# Fitting a nanobody to a GntR-type helix-turn-helix protein

How does a binder hold a surface where greasy side chains sit among charged ones? It has to cover the nonpolar parts without stranding a charge away from water. That is the problem posed by our target, an HTH gntR-type domain-containing protein.

Here is the target: MSSAGQPGRSAMPIPMSSRQIADDLTARIRSSEYPPGSKLPSLRELADLYSVSVSTIQRALELTRDRGLTVGRAGAGVYVAEA

And here is the starting nanobody: QVQLQESGGGLVQAGGSLRLSCAASGSIRRVLAWGWYRQAPGKQRELVAHSISESYTEYADSVKGRFTISRDNAKNTVYLQMNSLKPEDTAVYYCNAKVLGRSGTIGEYWGQGTQVTVSS

The predicted pose of the binder on its target:
């Protein structure tokens, strides 16, 4: 069971915004959790990781692209920019 | 193949403390996120604490201020410090991890659980 919304609970934290996720991905890239030139996890994997929709991840990745941190490669996914 | 192993459960009187540990082993490039869940008899499993990253930690309202999740990335280990325990904290506690494997894909893994019993 991988969905964060399935476990029973009385209150959920406020979901991370696209900006918060972009900031967290920026920190992970800068710490080399995702090294330069490496492939990022898929949109679905990132959505599961942050417990948000795929569209929220897409918006976050637009921000990381605008920051020069990531690049898309057609048919292959999103990669960390070379340093 | 990744395995999670919890430890640190036991019997404790109300007001007491326990520290749970969970160690991940196997084919691991990096553990990306950790979680602690619990399930009391006859109830659904519920989130207790979730460390999405080193910067973002979430707690169930029922445990805020009493429980603290922390991680040791070098040992691939997560901890749950449980203070001011109450009888309603009695449950089996499960470790959860989202792991970047050597294959480059993310897997989700669960431990076998450790019993925590808080006597009044």
């Amino acid at each position: 069971m991988s969905s964060a919304g399935q476990p029973g609970r009385s209150a959920m934290p406020i979901p991370m915004s696209s900006r918060q996720i972009a900031d967290d991905l920026t920190a992970r890239i800068r710490s080399s959790e995702y090294p330069p030139g490496s492939k990022l996890p898929s949109l679905r994997e990132l959505a599961d990781l942050y417990s948000v929709s795929v569209s929220t991840i897409q918006r976050a990745l637009e921000l990381t692209r605008d920051r020069g941190l990531t690049v898309g490669r057609a048919g292959a996914g999103v990669y960390v920019a070379e340093a | 193949q990744v395995q999670l192993q919890e430890s640190g459960g036991g019997l404790v009187q109300a007001g007491g403390s326990l520290r749970l540990s969970c160690a991940a082993s196997g084919s691991i490039r990096r553990v990306l996120a950790w979680g602690w869940y619990r399930q009391a008899p006859g109830k659904q499993r519920e989130l207790v604490a979730h460390s999405i990253s080193e910067s973002y930690t979430e707690y169930a309202d029922s445990v805020k201020g009493r429980f603290t999740i922390s991680r040791d990335n070098a040992k691939n280990t997560v901890y749950l410090q449980m203070n001011s325990l109450k009888p309603e904290d009695t449950a089996v506690y499960y470790c959860n991890a989202k792991v970047l494997g050597r294959s480059g894909t993310i897997g989700e893994y669960w431990g076998q659980g450790t019993q925590v019993t808080v006597s009044s």

Every structure and change in binding that follows is computed, with nothing measured at the bench. Numbering runs sequentially along each chain, not by an antibody convention.

At the start, the binder's CDR1 loop offers R30 for a salt bridge with target E33. The backbones of binder L32 and I52 hydrogen-bond to target R28, while binder I106 rests on target P41 and E45. Each step mutates the best design so far, which we call the baseline.

## E to Q at position 108

This variant is predicted to associate far less readily than the baseline. Binder E108, in CDR3, has no steady partner, yet with the neutral amide the nanobody cannot be placed reliably. The contacts don't explain it.

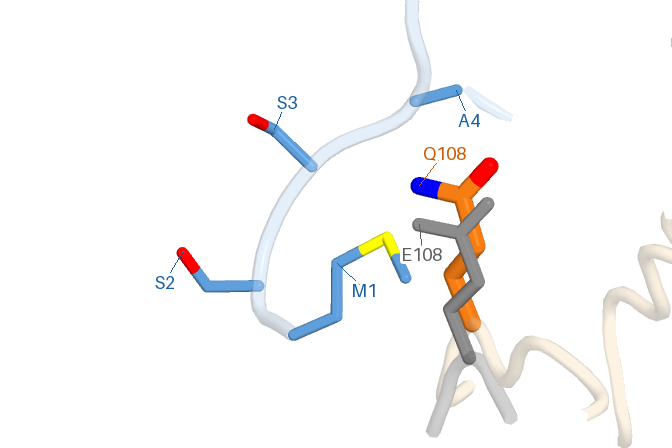
E to Q at position 108 near target M1 through A4, with the old side chain gray, the new one orange and target residues blue. Throughout, dashed lines are the polar contacts of just the one model drawn; only those that persist from model to model count as bonds in the text.

## E to S at position 108

Serine is expected to leave the nanobody less able to bind. Its placement is again uncertain. Both replacements remove a negative charge, which may matter indirectly, and E108 stays.

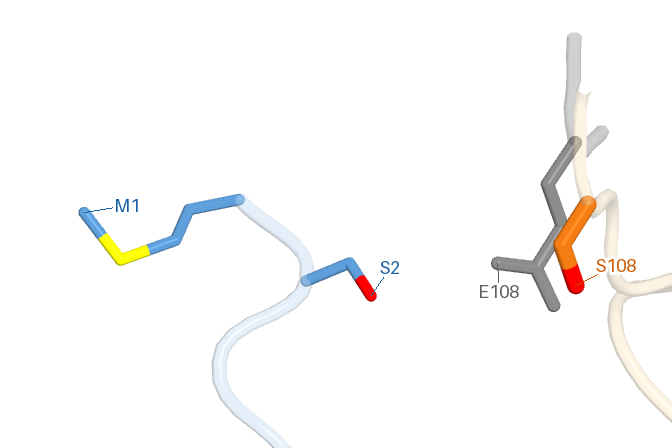
E to S at position 108, with target M1 and S2.

## R to F at position 30, E to S at 58, I to P at 106

The modelled interface is more stable, and this becomes our baseline. Binder F30 trades the salt bridge for packing against target R28, E33 and Y34. In CDR2, S58 only grazes target P13, where glutamate rested. In CDR3, P106 meets target E45 and L49 but loses the backbone hydrogen bond to E45. The binder also shifts, losing both backbone bonds to target R28, so no single mutation gets the credit.

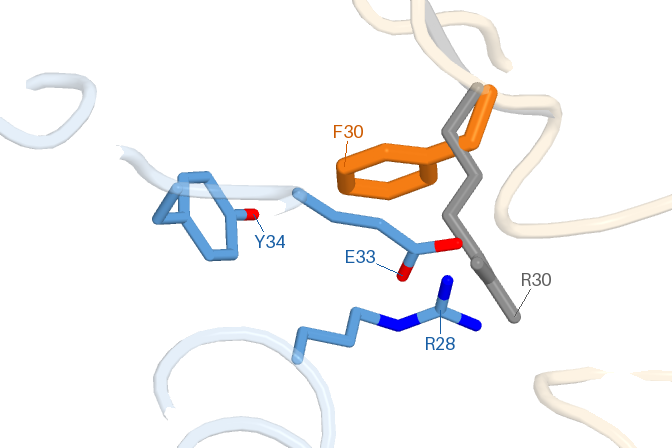
R to F at position 30, with target R28, E33 and Y34 and the old binder laid onto the new pose.

## F to S at position 30

In the prediction, this falls far short of the baseline. Binder S30 hydrogen-bonds to target E33, and the backbone bonds to R28 return, but the ring's packing against R28 and Y34 disappears. This baseline may depend on that packing.

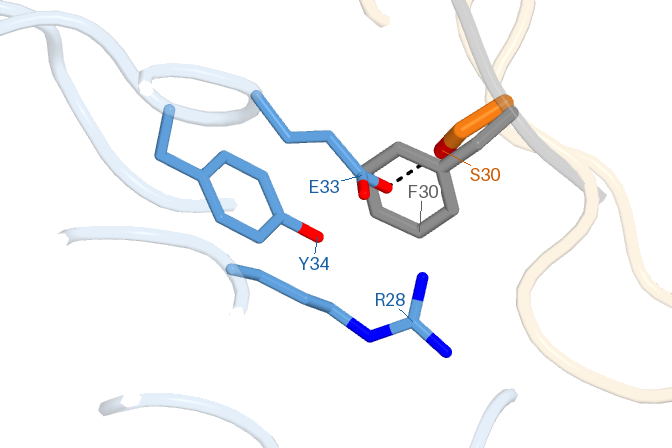
F to S at position 30, with target R28, E33 and Y34.

## R to Y at position 29

This makes for a much worse predicted binder. R29, in CDR1, merely brushes target E33 and P35, and tyrosine yields no dependable arrangement from which to read a cause.

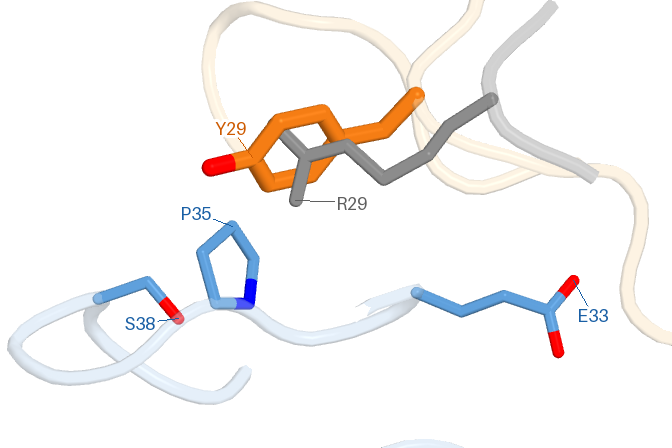
R to Y at position 29, with target E33, P35 and S38.

## L to I at position 32, I to Y at 52, S to P at 58

We predict less ready association than for the baseline. Binder I32 keeps target L49 and Y50 and adds R28, while P58 settles on target I14. Binder Y52 hydrogen-bonds to the I14 backbone but leaves target Y50, perhaps a poor exchange.

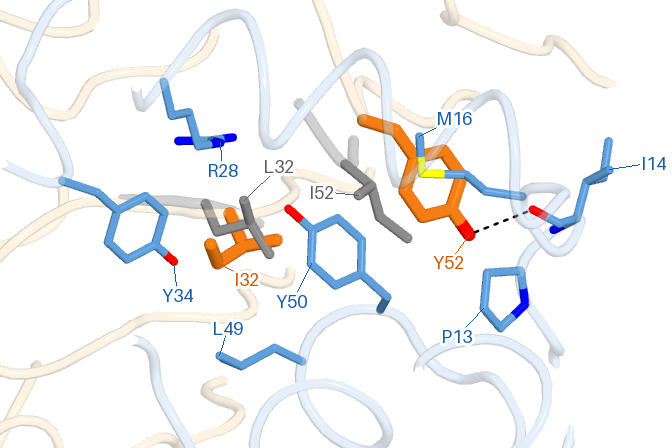
I to Y at position 52 and L to I at 32, with target I14, M16, R28, L49 and Y50.

## F to S at position 30, S to T at 53

The pair is expected to leave the nanobody much less able to bind. It removes the F30 ring and alters CDR2's S53, which hydrogen-bonds to target D24. No trustworthy complex emerges, but serine at 30 is costly enough alone that we cannot blame threonine.

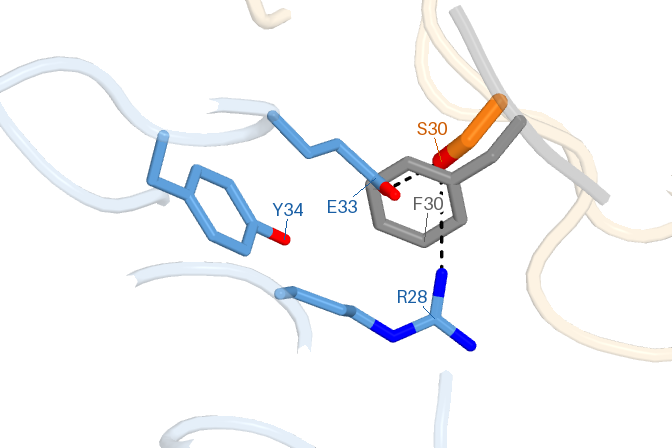
F to S at position 30 in the double mutant, with target R28, E33 and Y34.

## I to L at position 52, P to I at 106

The computed interface gains stability, and both mutations carry forward. Binder L52 keeps target M16 and Y50 and adds L49. Binder I106 regains target P41 and the backbone bond to E45, plausibly because isoleucine has the amide hydrogen that proline lacks. As the binder shifts, both backbone bonds to target R28 return, and F30 lets go of target R28 and Y34.

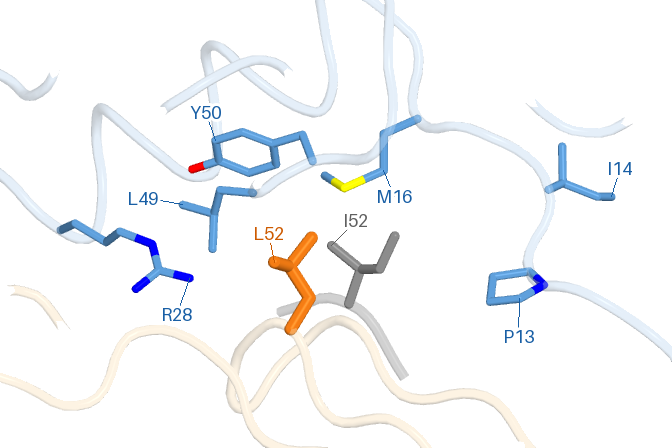
I to L at position 52, with target M16, R28, L49 and Y50.

## L to M at position 52, Y to K at 56

This pair is predicted to underperform the baseline badly. Binder M52 loses target M16, while K56, also in CDR2, keeps M16 but loses target Q20. The binder moves, bringing framework R71 near the like charge of target R28. Poorer nonpolar packing may contribute, though we cannot separate the mutations.

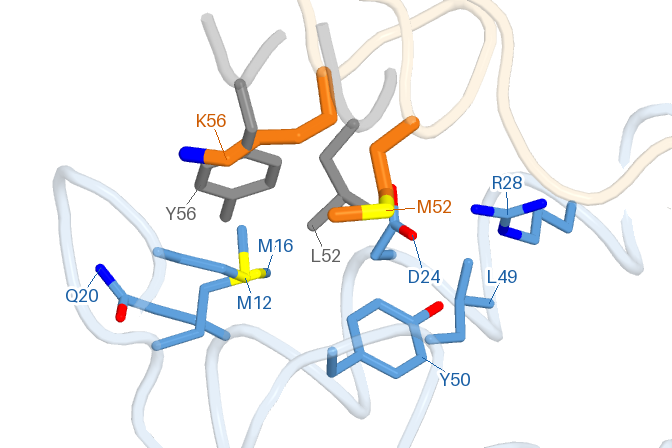
L to M at position 52 and Y to K at 56, with target M16, Q20, R28, L49 and Y50.

## I to F at position 28

This makes for a better predicted binder and a new baseline. Neither side chain at this CDR1 position steadily touches the target. Elsewhere, binder K98 swaps a hydrogen bond to target D48's backbone for a salt bridge with that residue. The benefit may be indirect, perhaps through loop shape.

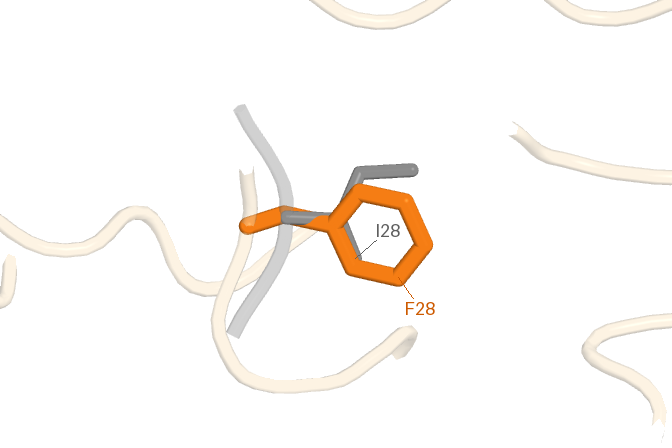
I to F at position 28, with no target residue near enough to draw.

## F to S at position 30, alongside F28

Now the variant is predicted to associate about as readily as the baseline, which stays. Binder F30 touches only target E33 here, and serine keeps that contact and adds a hydrogen bond, though K98's salt bridge goes. Presumably the ring matters less once it has left target R28 and Y34.

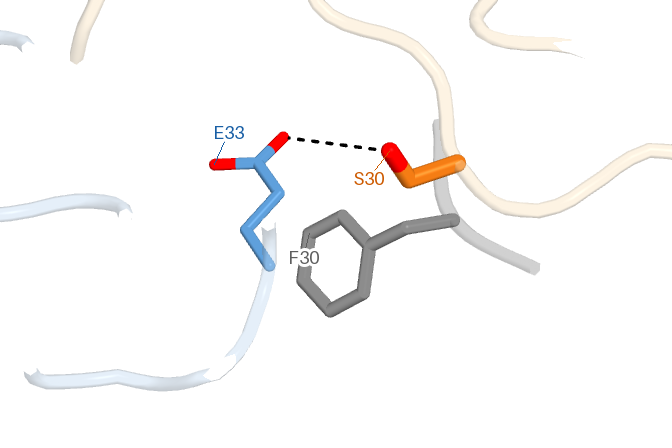
F to S at position 30, with target E33.

## R to Y at position 29, F to S at 30, S to T at 53

Together these are expected to leave the nanobody better able to bind, and all three are kept. Binder Y29 lies against target P35, a common pairing of aromatic ring and proline. S30 hydrogen-bonds to target E33's backbone, while T53, like the serine it replaces, only skims target D24 and R28. The binder shifts, and its Y56 gains target P13 and a bond to the I14 backbone.

Notice that each mutation appeared earlier in a large predicted loss. Their value seems to depend on their company.

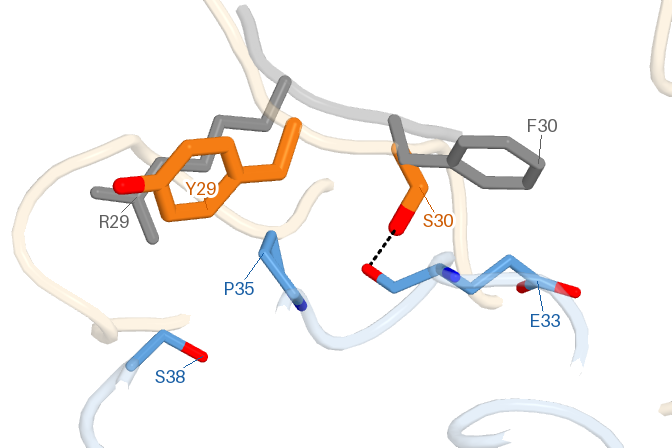
R to Y at position 29 and F to S at 30, with target E33, P35 and S38.

## Y to W at position 56

The modelled interface is about as stable as before, so tyrosine stays. Binder W56 keeps target M16 and exchanges P13 and the I14 hydrogen bond for contact with Q20. The larger ring may make up for the missing hydroxyl.

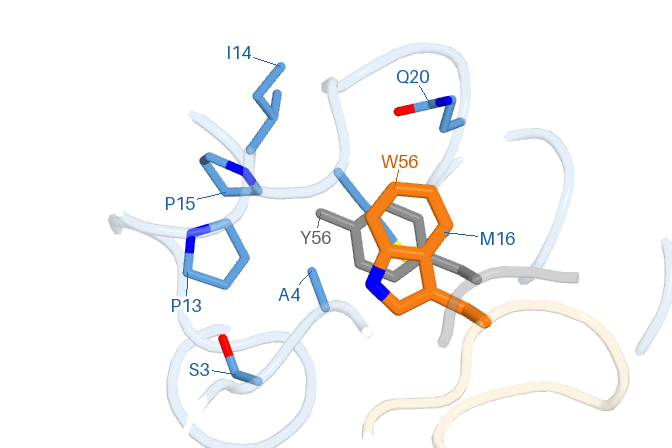
Y to W at position 56, with target P13, I14, M16 and Q20.

## Y to H at position 56, L to I at 100

The prediction puts this far behind the baseline. Histidine shrinks the ring that meets target P13 and M16, and isoleucine moves the branch of a CDR3 side chain lying against target Y34 and P41. Either could spoil the fit, but the complex is too uncertain to tell.

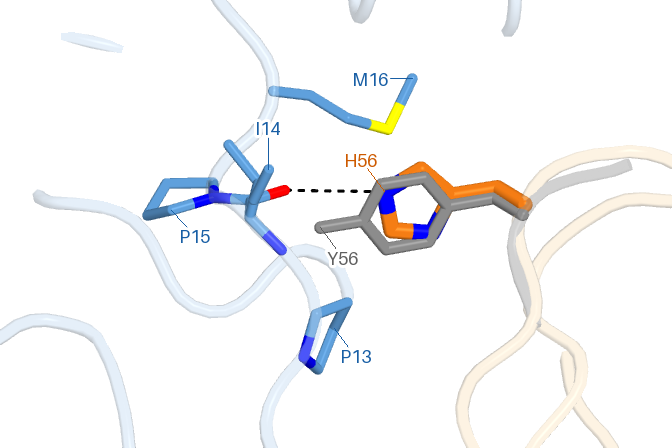
Y to H at position 56, with target P13 through M16.

## Y to R at position 29, E to R at 54, T to S at 105

These make for a worse predicted binder. Binder R29 still meets target P35, position 54 in CDR2 still lacks a steady partner, and position 105 in CDR3 still grazes target E45. The contacts explain little, though the added positive charge may be unhelpful.

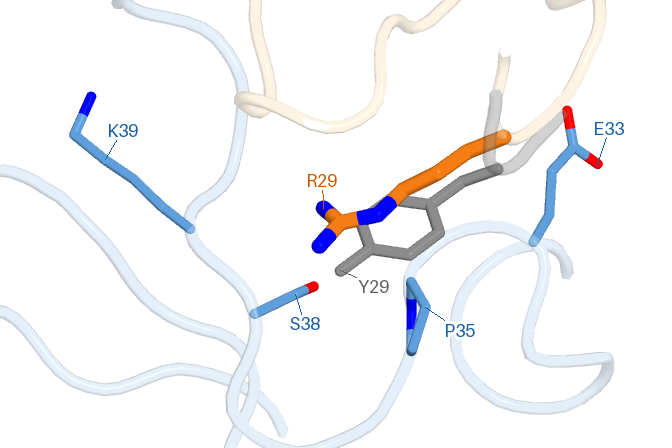
Y to R at position 29, with target E33, P35, S38 and K39.

## L to K at position 52

The lysine variant is predicted to associate far less readily, and it finds no convincing placement. Binder L52 nestles against target L49 and Y50, where burying a charge is probably expensive.

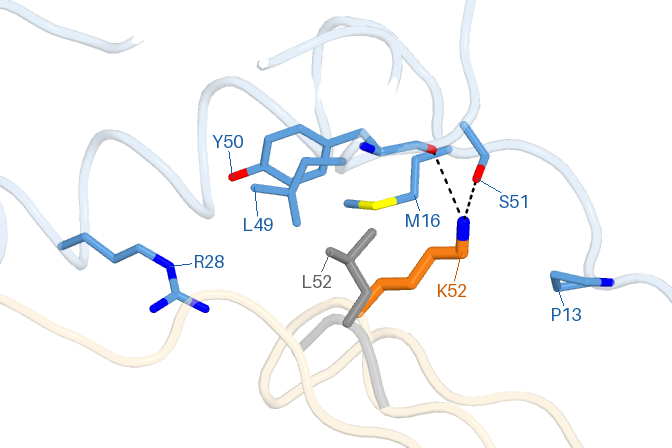
L to K at position 52, with target R28, L49 and Y50.

## Y to F at position 29, Y to H at 56, I to L at 106

This set is expected to leave the nanobody far less able to bind. Binder F29 and L106 preserve their predecessors' contacts, whereas H56 keeps target M16 but loses P13 and the I14 bond. Suspicion falls on histidine, although no step isolates it.

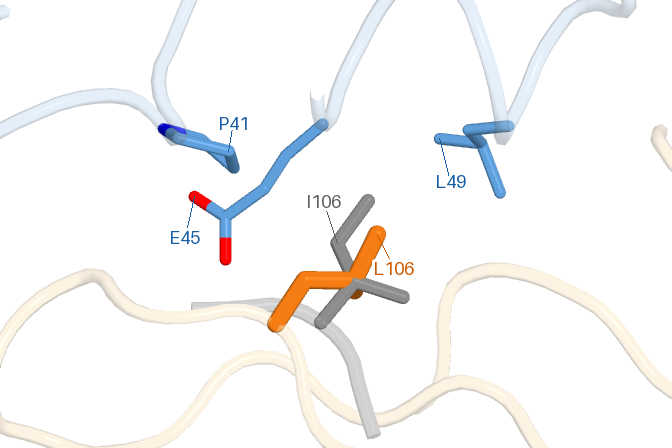
I to L at position 106, with target P41, E45 and L49.

## What this target wants

Our best design is this one: QVQLQESGGGLVQAGGSLRLSCAASGSFYSVLAWGWYRQAPGKQRELVAHSLTESYTSYADSVKGRFTISRDNAKNTVYLQMNSLKPEDTAVYYCNAKVLGRSGTIGEYWGQGTQVTVSS

It differs from the start by F28, Y29, S30, L52, T53 and S58. Its predicted binding is far better, and its interface is modelled with confidence.

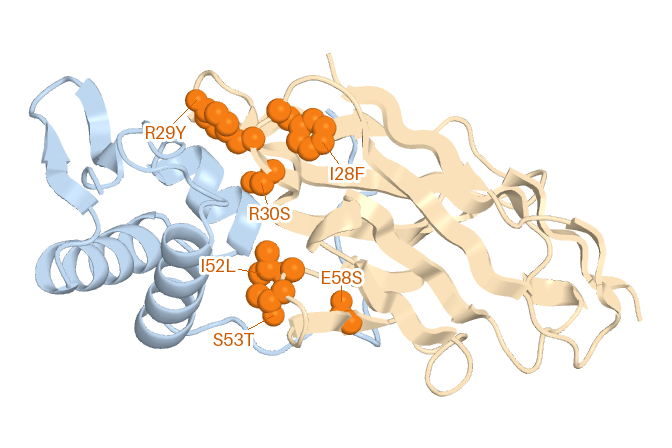
The whole final complex, with the target pale blue, the binder pale orange and side chains that differ from the start as orange spheres.

The predictions favor aliphatic side chains around target L49, supplied by binder L32, L52 and I106, with their backbones bonded to target R28 or E45. Binder L100 extends that cover over target Y34 and P41. At the edges, they favor binder Y29 against target P35 and a large aromatic at binder position 56 against target M16. Position 30 accepts serine, beside target E33, in designs where a ring there has little else to touch.

They disfavor lysine at binder position 52 and, less conclusively, histidine or lysine at 56. They also favor keeping binder F28 and E108, although neither steadily touches the target.